Client: The target is a cupin from Alphaproteobacteria: MASKTWQGHAFSISHSDGNGTTDGGFTGGLRAFFEYRNLGIDTATKGAYAANVIRAVPGRHAEGEWHVHELDFQMIYILQGWVIFEYEHEGEMTFRSGSAALQPPGIRHREIRHSDDLELIEITSPARFNTKVVPSPGNS

The starting minibinder is: MDLEDISEEDRREIERLADEAPEEEIRAARKQFLDNFGVPLPPEVSPAEVVIYAIANYFAGKEDGEAFLANLDKFESVEDVVFNLFRLI

This is the structural model for those sequences.
Amino acid sequence: MASKTWQGHAFSISHSDGNGTTDGGFTGGLRAFFEYRNLGIDTATKGAYAANVIRAVPGRHAEGEWHVHELDFQMIYILQGWVIFEYEHEGEMTFRSGSAALQPPGIRHREIRHSDDLELIEITSPARFNTKVVPSPGNS
Amino acid sequence: MDLEDISEEDRREIERLADEAPEEEIRAARKQFLDNFGVPLPPEVSPAEVVIYAIANYFAGKEDGEAFLANLDKFESVEDVVFNLFRLI
């Protein structure tokens, strides 16, 4: 039975209790430094969008690599804790609870550091996209 | 991470995923390898080897390769492995 859709999108909800799971619906171990809770948007929109809550694994750090994403849209919103990103042309930015950023397609950026309690939501379009590690823009 | 650091158990899991992968997923993985490492893989490199080489090259000189491999059973496809290999915010 096909789900009802509105312009191709299904109704979808996700509860922070992970629909009764003990881990709150977070998938650990995809990368050593973050856990992800998939909000079901990729399925509901057939890959047009994705949304994930991302939280830090305490004591672990992202690799700090400069990179770009080949996508149309990427937004983050900080739910708790803090993160420091560096962006070409914009410099270092510290984001705290309530901060939001649009990361434009192809902007070179990297994470410098984050708090152990960092939690944020990331929204992208499309749901799956290529990422390329790139040289630092300052010296290349 | 050297190729020798990838256990036979992990290789079998990657082979299982690669055996199930549609051709377009393997082409995308080859493209992402070229884009990130600057060298195309020869056509005789098998689908499983494409994934193995991507993991080994990405984690060369990095600390989290073993953790990534320990969670191979959480990935459902070659596309899933490759997406999460390069998953940065």

Where do they meet?

Consultant: The binder's tail reaches strand residues of the target, including F34, I54 and H109. Its helices meet the target's G28 to A32 loop and R128 to V133 stretch. All structures and outcomes here are computed rather than measured.

Client: Taking the start as our reference, where does the variant with F to W at position 83 and I to H at position 89 land?

Consultant: Below it, by prediction. W83 keeps the contacts with target R128 and F129. H89 gains hydrogen bonds to target Y36 and E122 but loses packing against target F85. That pocket may prefer a nonpolar side chain, though either substitution could be responsible.

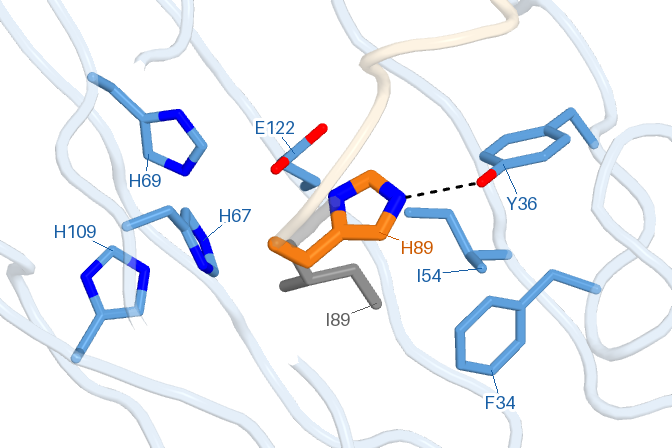
I to H at position 89, with the old side chain gray, the new orange, and target residues including F34, Y36 and E122 blue. Throughout, dashed lines are the polar contacts of just the one model drawn; only those that persist from model to model count as bonds in the text.

Client: Should Q to R at position 32 with D to A at position 80 keep, gain or lose binding?

Consultant: It is expected to lose binding. R32 hydrogen-bonds to target N130 instead of the T131 backbone, and A80 gives up the salt bridge to target R128. Either loss may matter.

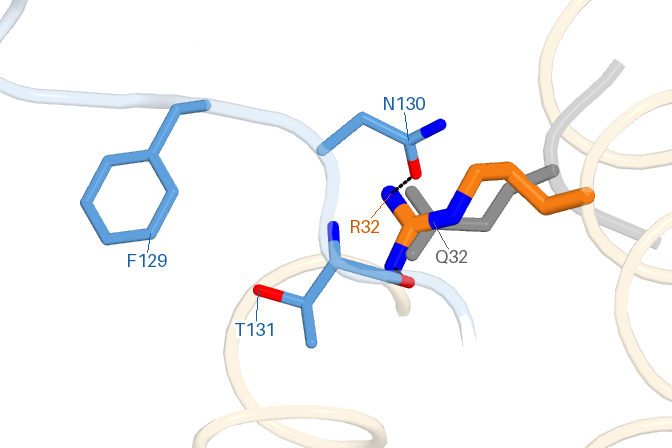
Q to R at position 32, beside target F129, N130 and T131.

Client: How do K to R at position 62 and L to E at position 85 alter recognition?

Consultant: Predicted recognition worsens greatly. In the reference, K62 pairs with target E65 and the L85 backbone bonds to target R31. The variant has no reliable placement, so its contacts cannot explain the drop.

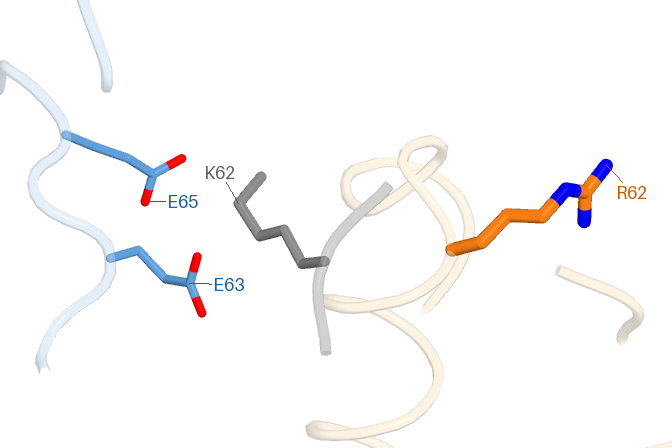
K to R at position 62, overlaid on the earlier pose near target E63 and E65.

Client: Where does A to H at position 67 with L to I at position 85 land?

Consultant: Above the reference in the predictions, so both carry forward. Binder A67 only grazes the target loop, whereas histidine rests against G29, R31 and A32 and bonds to the G29 backbone. I85 keeps its backbone bond to target R31. Fuller loop coverage may help, but neither substitution is isolated.

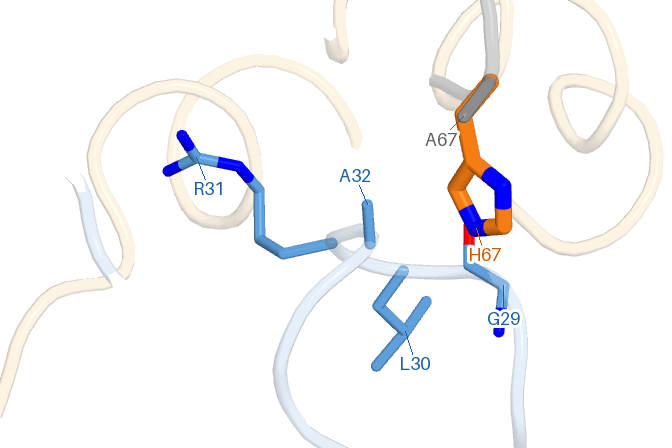
A to H at position 67, beside target G29 to A32.

Client: Is L to F at position 88 expected to keep, gain or lose binding?

Consultant: A gain is predicted, making this the reference. Leucine packs against target H67, while phenylalanine also reaches target E65 and V133. The broader ring probably fills the space better, and this substitution alone accounts for the gain.

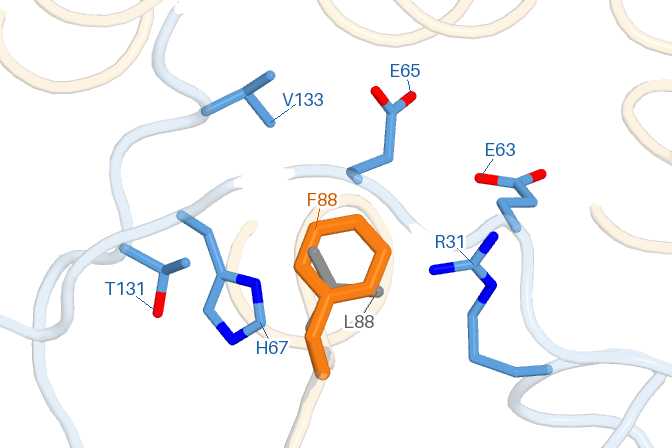
L to F at position 88, among target E65, H67 and V133.

Client: How do K to N at position 74 and N to D at position 84 alter recognition?

Consultant: Modelled recognition worsens sharply. The shorter N74 loses lysine's hydrogen bond to the target G28 backbone. D84 moves against target L30, but binder H67 and N71 lose their packing on target G29, suggesting a looser hold on that loop.

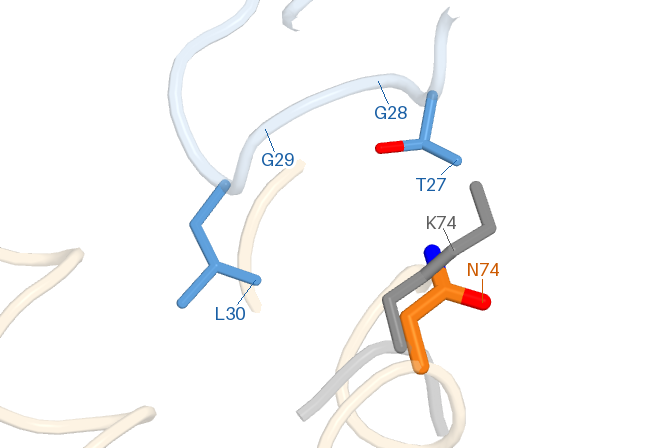
K to N at position 74, near target T27 to L30.

Client: Where does D to E at position 35 with K to R at position 62 land?

Consultant: Below the reference, as computed. E35 loses aspartate's contacts with target N130 and K132 while staying near the negative E70. R62 forms salt bridges with target E63 as well as E65, so an extra charge pair does not guarantee improvement.

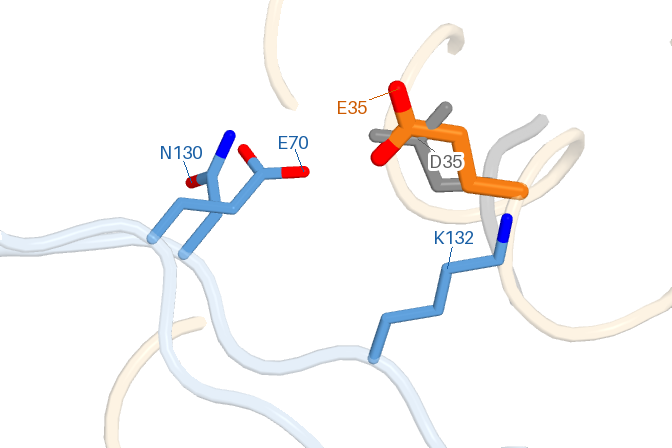
D to E at position 35, near target E70, N130 and K132.

Client: Would N to M at position 71 with N to D at position 84 keep, gain or lose binding?

Consultant: A large loss is expected. In the reference, N71 rests on target G29 and N84 skims L30 and R31. The variant's placement is uncertain. Both variants containing D84 fare badly, which casts suspicion on that charge without isolating it.

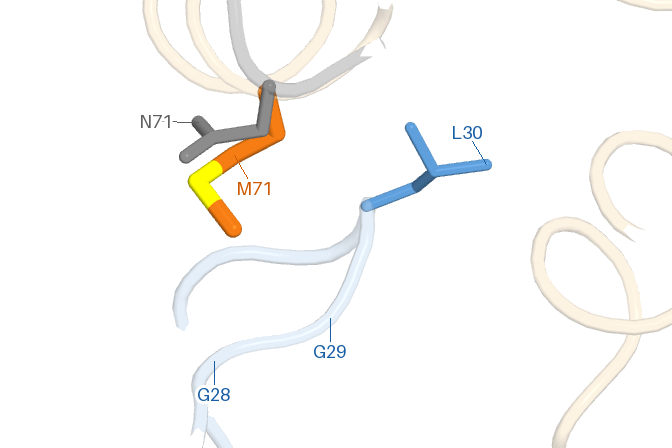
N to M at position 71, beside target G28, G29 and L30.

Client: What do D to Y at position 35 and K to E at position 62 do to recognition?

Consultant: It is predicted to worsen greatly, with no dependable pose. E62 would put an acid beside target E63 and E65, plausibly turning attraction into repulsion. The bulky Y35 might also disturb aspartate's contacts with target N130 and K132.

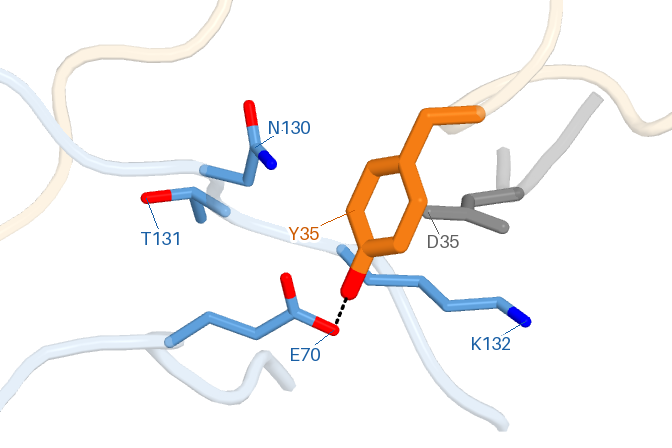
D to Y at position 35, near target E70, N130 and K132.

Client: Where does Q to E at position 32 with N to Y at position 36 land?

Consultant: Far below the reference, by prediction. Q32 and N36 bond to the target backbone at T131, and N36 also at V133. Replacing both amides may break that arrangement, though the new contacts are unresolved.

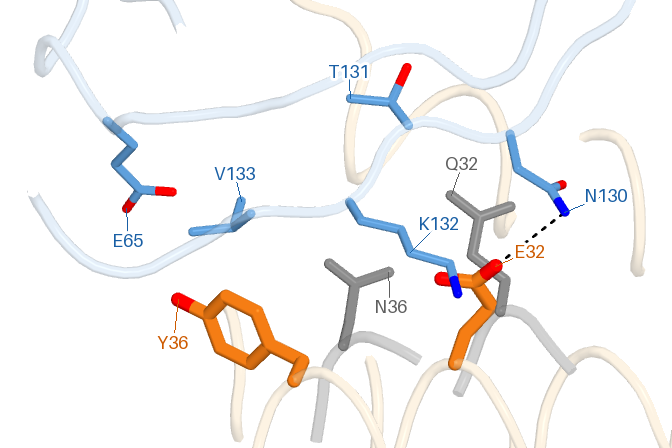
N to Y at position 36 and Q to E at position 32, along target N130 to V133.

Client: Should D to K at position 80 with I to E at position 89 keep, gain or lose binding?

Consultant: It is expected to lose heavily, and no trustworthy pose emerges. K80 would face target R128 with a like charge instead of a salt bridge, while E89 would bring charge into isoleucine's largely nonpolar pocket.

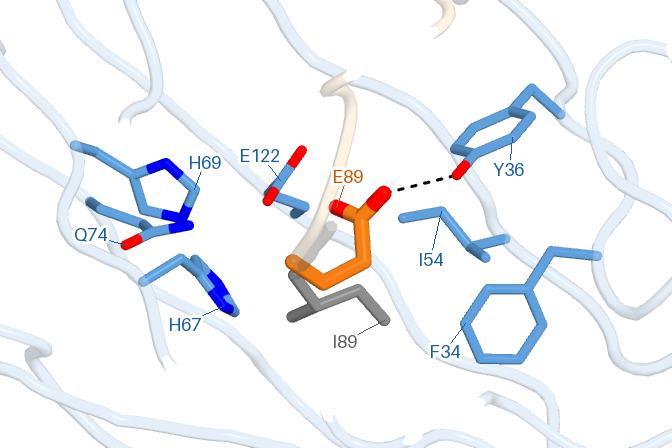
I to E at position 89, among target F34, I54 and E122.

Client: How does recognition change with K to H at position 62 and I to E at position 89?

Consultant: It worsens markedly in the model. H62 loses the salt bridge to target E65. E89 gains a hydrogen bond to target Y36, but loses target F85 and L120 and sits near the negative E122. New polar bonds apparently cannot offset these costs.

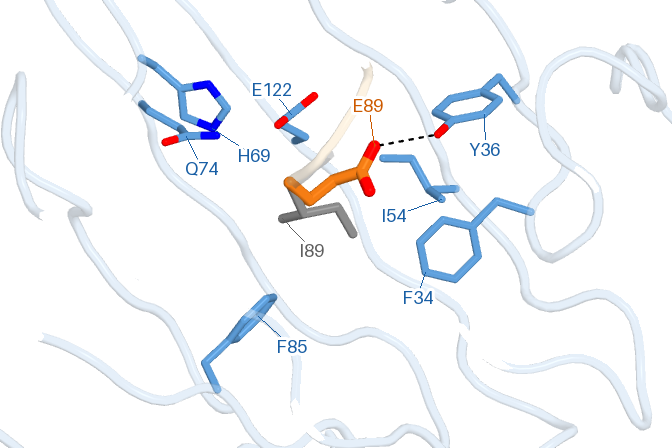
I to E at position 89, with target Y36, F85 and E122.

Client: Where does N to S at position 36 with F to D at position 83 land?

Consultant: Far below the reference, as modelled. S36 loses the bonds to the target backbone at T131 and V133, probably for lack of reach. D83 trades aromatic packing on target R128 and F129 for a salt bridge to R128. Either could be costly.

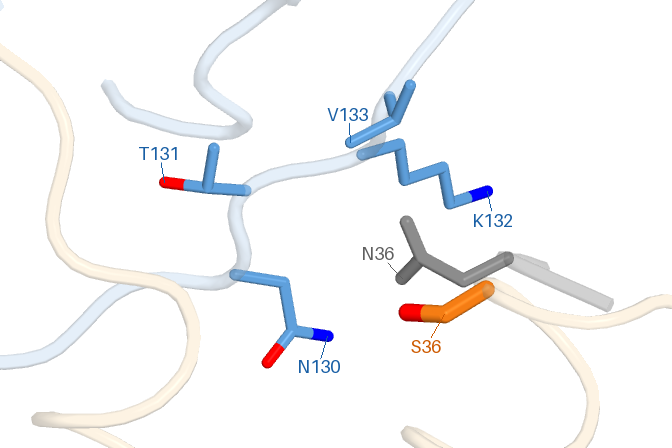
N to S at position 36, beside target T131 and V133.

Client: Would D to V at position 64 with H to S at position 67 keep, gain or lose binding?

Consultant: A large loss is predicted. V64 removes a like charge near target E63, while serine may be too small to cover target G29 and A32 as histidine does. Without a credible pose, the cause stays open.

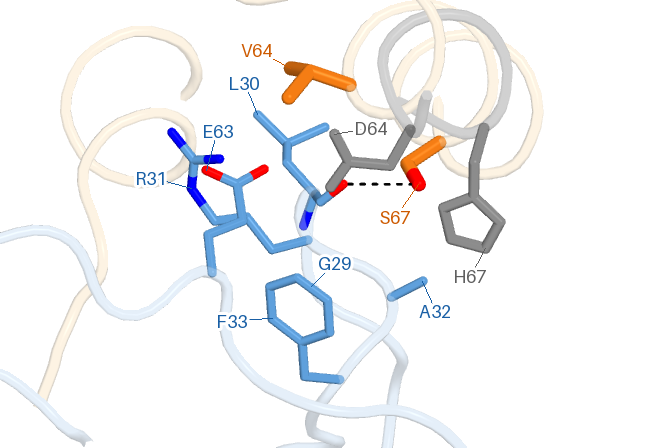
H to S at position 67 and D to V at position 64, near target G29, A32 and E63.

Client: How do Q to S at position 32 and P to E at position 40 alter recognition?

Consultant: Predicted recognition improves, and this becomes the reference. S32 gives up glutamine's hydrogen bonds to target N130 and T131, and position 40 has no lasting target contact before or after. The contacts do not explain this gain.

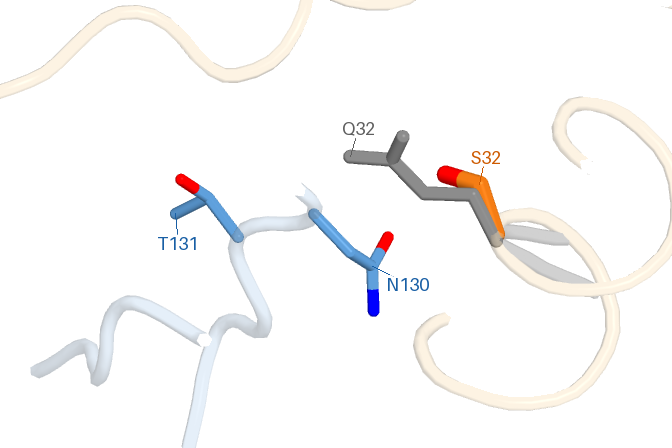
Q to S at position 32, beside target N130 and T131.

Client: Where does S to Q at position 32 with F to L at position 88 land?

Consultant: Far below the reference, by prediction. Q32 regains its bond to the target T131 backbone, but L88 loses the ring's contacts with target E65 and V133. That fits the earlier benefit of F88, though both substitutions may contribute.

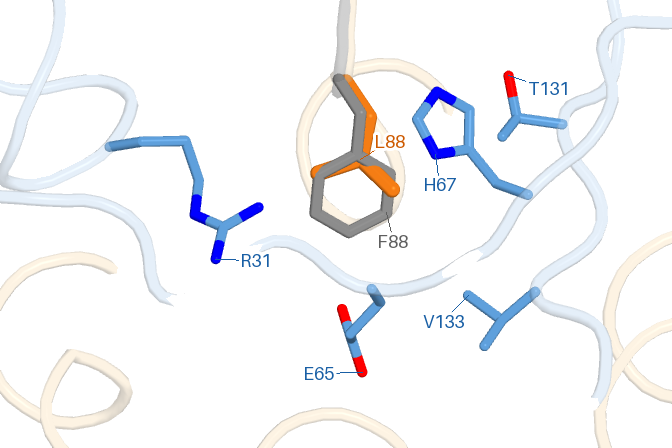
F to L at position 88, among target E65, H67 and V133.

Client: Which design is best overall?

Consultant: The one carrying S32, E40, H67, I85 and F88. It is predicted to be far better than the start, with a confidently modelled interface: MDLEDISEEDRREIERLADEAPEEEIRAARKSFLDNFGVELPPEVSPAEVVIYAIANYFAGKEDGEHFLANLDKFESVEDVVFNIFRFI

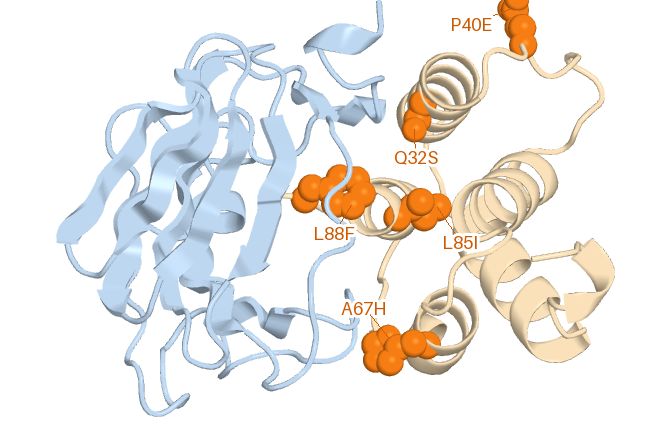
The final complex, with the target pale blue, the binder pale orange and substituted side chains as orange spheres.

Client: What does this target want from a binder?

Consultant: The predictions favor a hydrophobic tail, with aromatic F88 against target E65, H67 and V133, and aliphatic I89 among target F34, I54, F85 and L120. Only position 88 is changed alone, so the other preferences are more tentative.

Around the tail, they favor N36's amide along the target backbone, F83's ring on target R128 and F129, and binder H67 and K74 against the target loop around G29. Complementary charges complete the interface: K62 with target E65, and D80 with target R128.

They disfavor reversing those charges, putting a polar residue at binder position 89 or an acid at 84 or 85, and shortening the side chains at 36, 67 or 74.